Engineer: The target is a Nudix hydrolase domain-containing protein from Halobacteria.

Target sequence: MRDEDVTYVKKSCAYITRNDTELLVFEGPGHAGYQVPKGTVEAGEDPREALFREVIEESGLATFQGVRHLTTDVWRRREARRYVRNFYHVPVHEHRDAWTHTVTGEGAEVGAEFDYRWLDLANADAAAFALDLDDYLHTIPRGRDRPASTAPLAVSD

Starting minibinder: GIEILEFEFRGEDGTVVEIALGLLPEPNPARDREILANAAAILRRPLTPEEARRAMRVPEEAVARVRAR

The two are predicted to dock like this:
Amino acid sequence: MRDEDVTYVKKSCAYITRNDTELLVFEGPGHAGYQVPKGTVEAGEDPREALFREVIEESGLATFQGVRHLTTDVWRRREARRYVRNFYHVPVHEHRDAWTHTVTGEGAEVGAEFDYRWLDLANADAAAFALDLDDYLHTIPRGRDRPASTAPLAVSD
Amino acid sequence: GIEILEFEFRGEDGTVVEIALGLLPEPNPARDREILANAAAILRRPLTPEEARRAMRVPEEAVARVRAR
Repeated sequence: MRDEDVTYVKKSCAYITRNDTELLVFEGPGHAGYQVPKGTVEAGEDPREALFREVIEESGLATFQGVRHLTTDVWRRREARRYVRNFYHVPVHEHRDAWTHTVTGEGAEVGAEFDYRWLDLANADAAAFALDLDDYLHTIPRGRDRPASTAPLAVSD
Repeated sequence: GIEILEFEFRGEDGTVVEIALGLLPEPNPARDREILANAAAILRRPLTPEEARRAMRVPEEAVARVRAR
């Protein structure tokens, strides 16, 4: 297959955490296994903009701390389509241990019910994820260790 | 649509904390209170009245200017 026959679709994927120890996952119609919020980067958006929109639409969460890009890959499920997946770490404060969110916005999944719960990151390897969404869980910072950035905590420098 | 606003706050220990807020195009007081409560929880302190006013005022101003076009 020649490269001009391949469609590239950009995605943003959210590893949402609380207390630096738990990962937010959901189950919804259509796939066996856990998922994380994700969606297609639309025309006129960059991957970070799409990340925020998809998290809000698919989970209802709206307050985020220190959102950072983790990695980007090319994921291939079909020969004529490749996904450029942008993974982000999305720390939040959230007291609910479980909830069902009805997807908002526009698109094929609007109105779908996503059932959210938390997984312990230390045991996430034992969980079955859909769509290879667990590929980069190992890149999530643990504890109070913040990743290096252009804007570290100013007091500590 | 949804508007994303990013702010820097001073945390309980004096460190800079980056927070992003996702605001709906129409005002929703209950949701807005939850958004600000979660920001205060991240900071481990109450927001000052000034901080709360900034967060709420900036989204409304930005939306109004965009819609006025």

Analyst: Every structure and outcome here is a model's prediction, plausible but never measured.

Engineer: The first mutant has E18S, N38A and I42V. The binder's E18 makes a backbone hydrogen bond with target G66, while its N38 and I42 rest on target T63 and Q65. Is binding increased, decreased or unchanged?

Analyst: Sharply decreased, the model predicts, with no reliable pose. All three side chains shrink, which may cost packing, but their effects can't be separated. The starting design remains our reference.

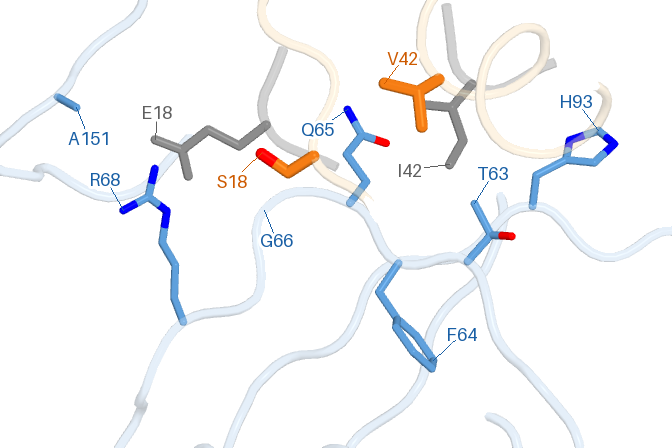
E18S and I42V, overlaid on the earlier pose near target T63, Q65 and G66, with old side chains gray, new ones orange and target residues blue. Throughout, dashed lines are the polar contacts of just the one model drawn; the text counts only contacts that most of the models share.

Engineer: Next, T15M and G22I. Binder T15 has no lasting target contact, and G22 pairs its backbone with target A62. Is that bad news?

Analyst: Yes, predicted binding suffers badly, and the placement becomes uncertain. A branched side chain replacing glycine could crowd the strand pairing, though T15M may contribute.

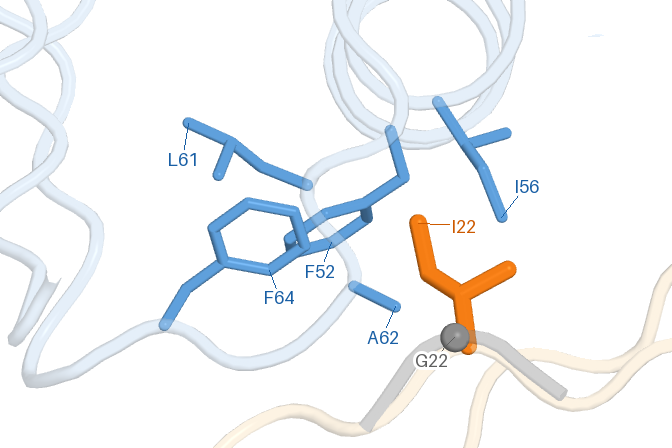
G22I beside target F52, I56 and A62.

Engineer: Binder L21 and N38 both lean on target T63. Does a mutant with L21I and N38V outperform the reference?

Analyst: No, it is predicted to fall far short, without a trustworthy pose. Both mutations add branching close to the backbone, and N38V removes a polar group. This mutant alone can't tell us which matters.

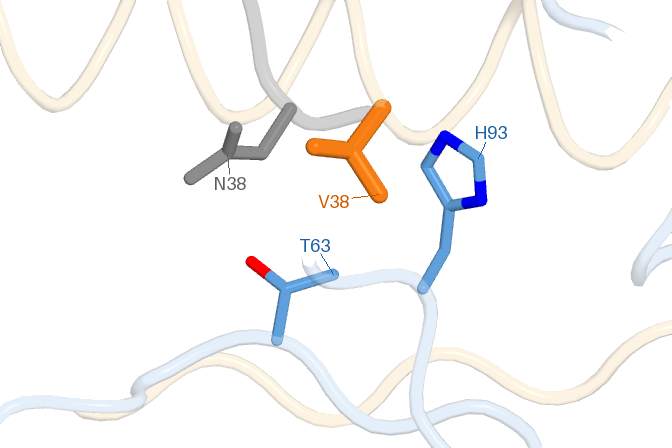
N38V near target T63 and H93.

Engineer: Now R31I and I35R, in the binder's first helix. R31 grazes target I56 and G60 through A62, while I35 sits against A62 and makes a backbone hydrogen bond to T63. Might this bind more poorly?

Analyst: Yes, much poorer binding is expected, and no clear pose emerges. Arginine at 35 may bring a charge into a spot suited to nonpolar packing, but it isn't tried alone.

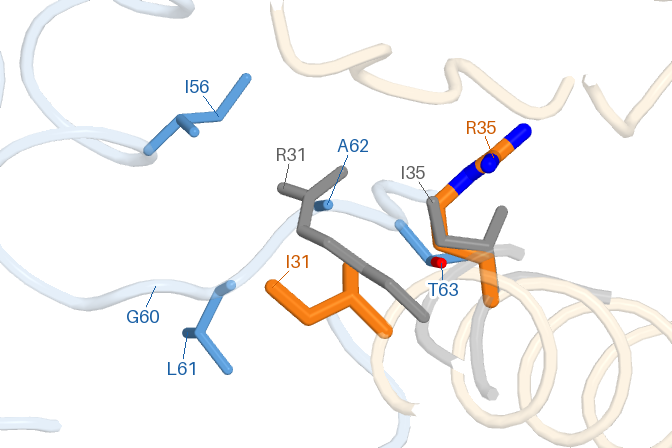
R31I and I35R by target I56, A62 and T63.

Engineer: Take I2K, A20Y and A39G. Binder I2 touches target I56, A20 contacts F52 and F64 and pairs with the F64 backbone, and A39 skims T63. Suppose I claim this binds better. Agree or disagree?

Analyst: Disagree; it is modelled as far worse, with no dependable placement. Tyrosine may be too bulky, lysine makes a nonpolar contact charged, and glycine can weaken a helix. Any could be responsible.

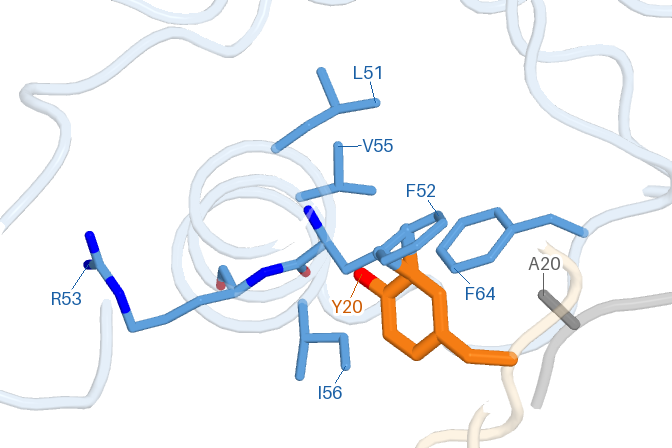
A20Y near target F52, I56 and F64.

Engineer: Good or bad for binding: A20N alone, replacing that alanine against target F52 and F64?

Analyst: Very bad, by the prediction, and the pose is again uncertain. Burying a polar amide is costly unless it finds hydrogen-bond partners, and perhaps it finds none in this design.

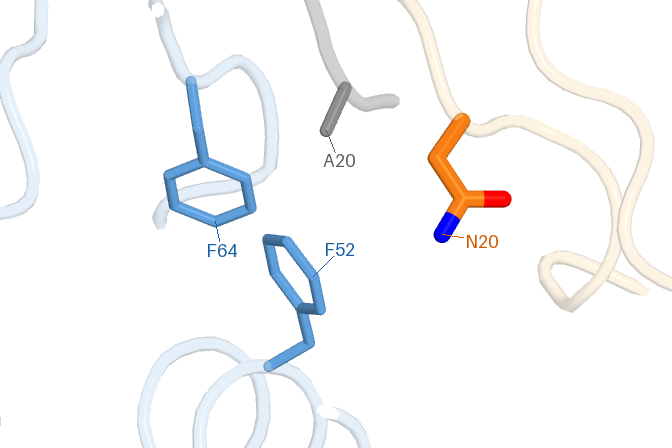
A20N, overlaid on the earlier pose beside target F52 and F64.

Engineer: How would you classify I19L with L21V? Binder I19 brushes target T63 and F64, and L21 lies against T63.

Analyst: Predicted binding is greatly decreased, with no convincing pose. Both residues stay hydrophobic, so shape or size on this strand probably matters.

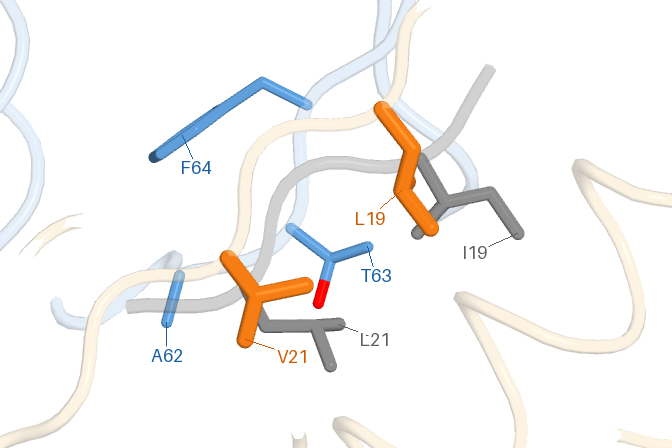
I19L and L21V along target A62, T63 and F64.

Engineer: And L21I alone, changing that same neighbor of target T63? Is it bad news?

Analyst: No, good news: predicted binding rises, and this becomes the reference. I21 only grazes target A62, so contacts don't explain the gain. Isoleucine may support the binder's strand while keeping bulk that valine lacks. The earlier loss with L21I now points to N38V, or to the pairing.

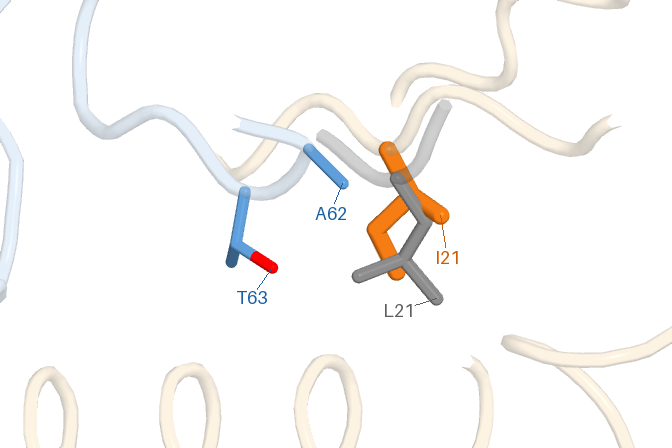
L21I next to target A62 and T63.

Engineer: On that reference, add E8R and A20N. Binder E8 has no stable target contact, and A20 still sits on target F52 and F64. Does this outperform it?

Analyst: No, it underperforms badly in the model. The pose shifts, N20 keeps alanine's contacts, R8 finds no steady partner, and binder E18 comes to rest on target G66. The amide gains no hydrogen bond to the target, which may be the cost.

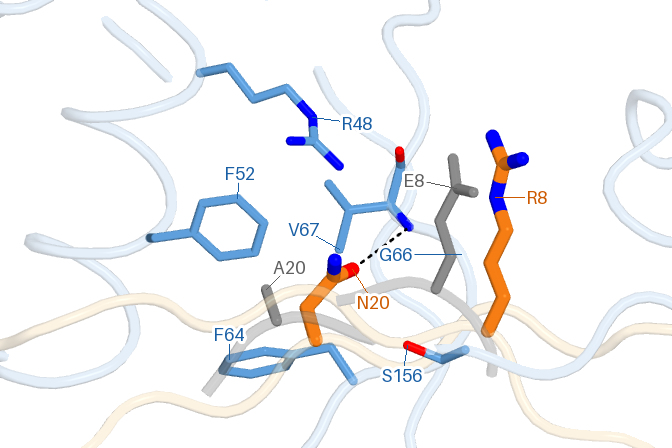
E8R and A20N, with target R48, F52 and F64.

Engineer: Next come T15N and I42T. Binder T15 has no regular partner on the target, while I42 contacts target Q65 and H93. Should we expect poorer binding?

Analyst: Yes, far poorer binding is expected. T42 keeps Q65 but loses H93, and N15 adds no contact. That suggests a larger nonpolar residue suits position 42, though T15N may share the blame.

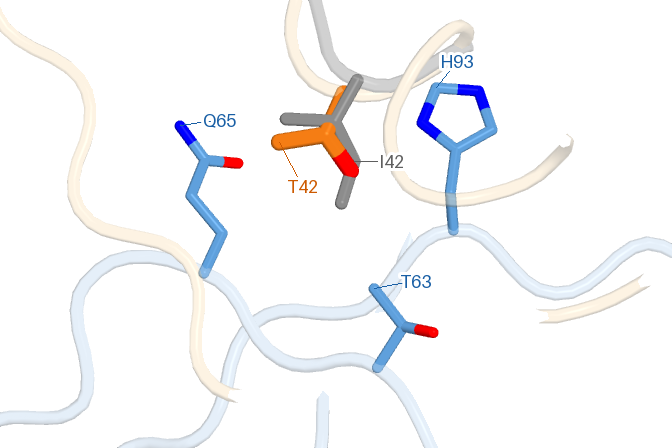
I42T near target Q65 and H93.

Engineer: Consider A20N with P46R. Binder A20 has its contacts with target F52 and F64, and P46 has no sustained target contact. Claim: this beats the reference. Agree?

Analyst: Agree, it is predicted to bind better and becomes the reference. The pose shifts, and N20 keeps the old contacts while hydrogen-bonding to the backbone of target G66 and V67. Binder I2 moves from target I56 to F52 and R53, and I4 reaches E49. The binder's E18 loses its backbone bond with G66, and its A41 leaves H93.

R46 makes no steady contact, so replacing proline may act indirectly, allowing a pose that satisfies the amide. That would fit the earlier A20N losses, but P46R isn't tried alone.

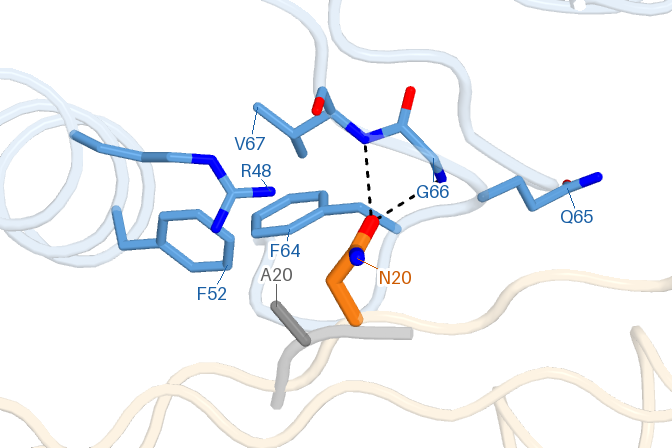
A20N among target F52, F64, G66 and V67.

Engineer: In this reference, binder E8 hydrogen-bonds to the backbone of target S149. Good or bad: E8R?

Analyst: Neither, according to the model, so the reference stays. R8 has no steady contact, and binder E18 slips off target G66. The lost bond seems to be worth little.

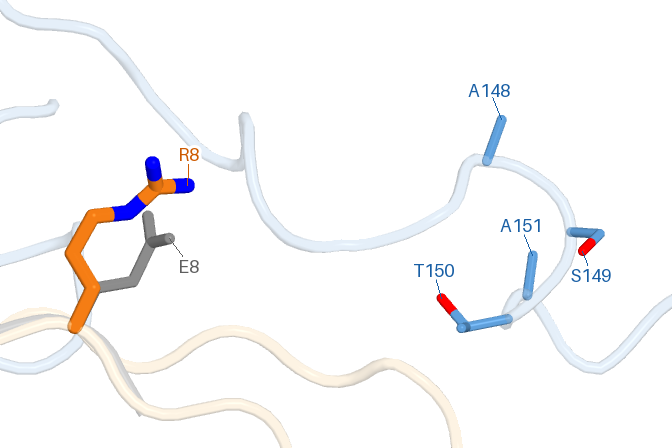
E8R near target S149, T150 and A151.

Engineer: Now E6D, E8R and N38T together. Binder E6 forms a salt bridge with target R48, E8 bonds to S149, and N38 rests on T63. Increased, decreased or unchanged?

Analyst: Increased, the model predicts, and all three carry forward. D6 keeps the salt bridge, R8 lies against target L153, T38 stays on T63, and binder I4 gains contact with R48. The shorter acid may draw the strand closer. Threonine keeps position 38 polar, unlike the earlier alanine and valine. Neither explanation is tested separately.

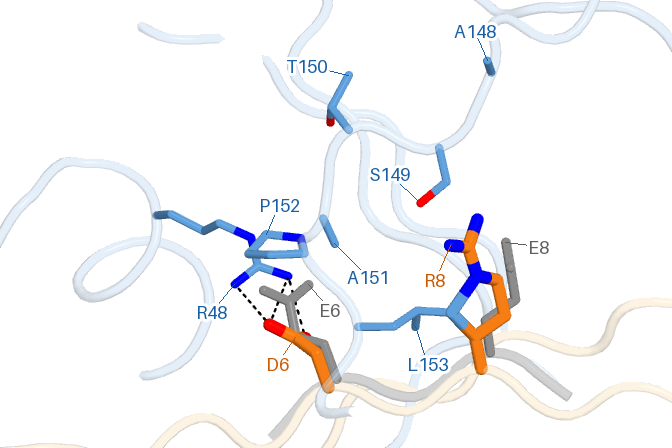
E6D and E8R, with target R48, S149 and L153.

Engineer: Is it bad news to revert with R8E, given that binder R8 now touches target L153?

Analyst: No, it's neutral in the prediction, so R8 stays. Glutamate touches L153 too, and charge seems unimportant here. The preceding gain therefore probably comes from E6D, N38T or both.

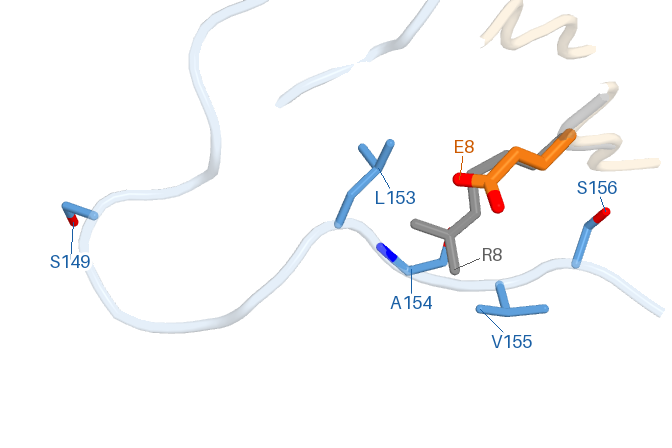
R8E beside target L153 and A154.

Engineer: Binder R10 has no persistent target contact. Does R10E outperform the reference?

Analyst: No, they are predicted to perform alike, and the reference stands. E10 finds no lasting partner either, which probably explains why reversing the charge matters so little.

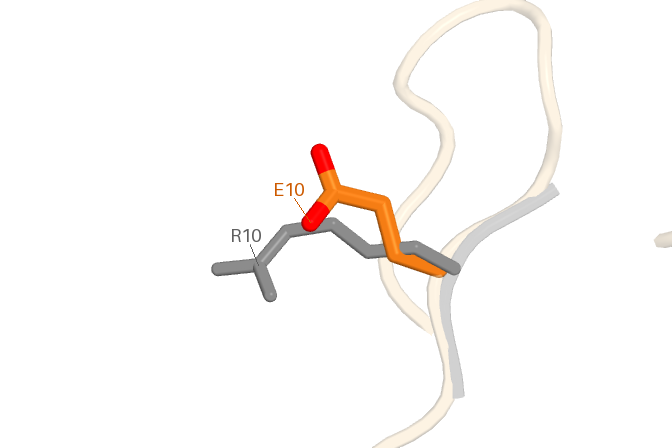
R10E, with no target residue close enough to draw.

Engineer: Next, E18S and N20H. Binder E18 touches target G66, forms a salt bridge with R68 and hydrogen-bonds to S149. N20 contacts F52, F64 and V67 and bonds to the F64, G66 and V67 backbone. Might binding be poorer?

Analyst: No, similar binding is expected, and we keep the reference. S18 only skims target F64 and Q65. H20 keeps the F64 backbone pairing and fits against F52, F64, G66 and V67, without asparagine's extra hydrogen bonds. Its ring may compensate through packing, or those bonds may matter less than they appear to.

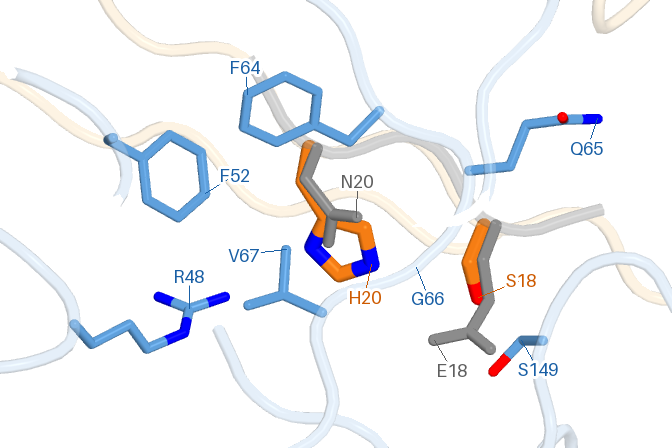
E18S and N20H near target F52, F64, G66 and V67.

Engineer: Take I2P and E18H. Binder I2 lies on target E49, F52 and R53, and E18 has its contacts with G66, R68 and S149. Claim: this binds better. Agree or disagree?

Analyst: Disagree; it's modelled as about equal, so neither is kept. P2 contacts target F52, R53 and I56, H18 only brushes F64 through G66 and S149, and binder R10 gains a hydrogen bond to the S149 backbone. Once again, the R68 salt bridge looks dispensable.

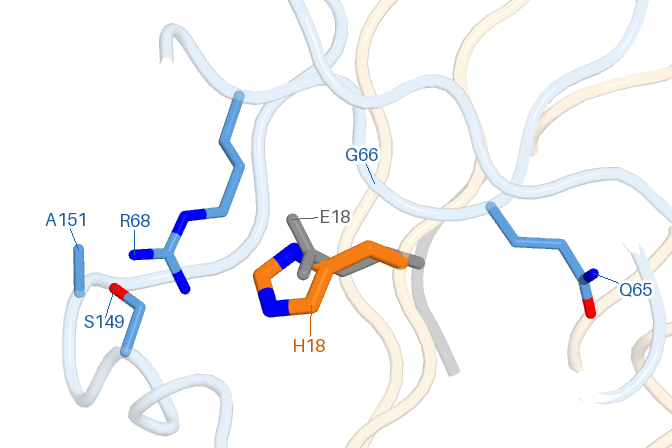
E18H near target Q65, G66, R68 and S149.

Engineer: Which design is best overall?

Analyst: The standing reference, with E6D, E8R, A20N, L21I, N38T and P46R. It is predicted to bind far better than the start, with a confidently modelled interface.

Its sequence: GIEILDFRFRGEDGTVVEINIGLLPEPNPARDREILATAAAILRRRLTPEEARRAMRVPEEAVARVRAR

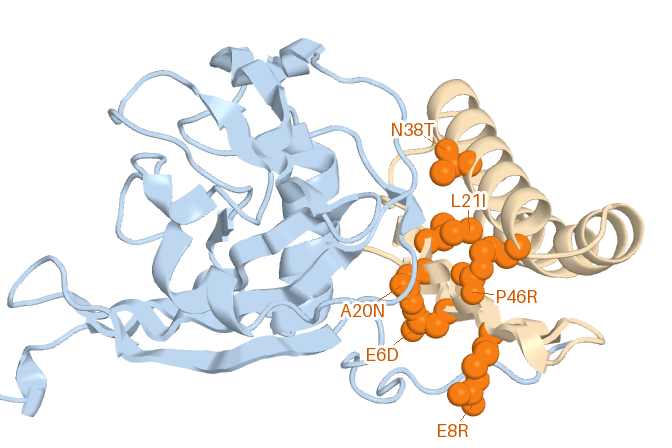
The whole final complex, with the target pale blue, the binder pale orange and side chains that differ from the start as orange spheres.

Engineer: What does this target want from a binder?

Analyst: The predictions favor a strand that pairs with target A62 and F64 through binder positions 22 and 20. They support glycine at 22 and isoleucine at 21. Asparagine or histidine can sit at 20 against target F52 and F64, though both fare well only in designs carrying L21I and P46R.

On the target's helix, they favor nonpolar packing from binder I2, I4 and L24, plus an acid at 6 facing target R48. The binder's own helix contributes R31 against target I56, I35 against A62, a polar residue such as T38 against T63, and I42 across Q65 and H93. Binder positions 8, 10 and 18 look tolerant in the later designs.

The predictions argue against an amide at 20 that lacks partners. More tentatively, since these come in combinations, they disfavor tyrosine at 20, valine at 21, bulk at 22, charge at 35, a nonpolar residue at 38 and a smaller one at 42.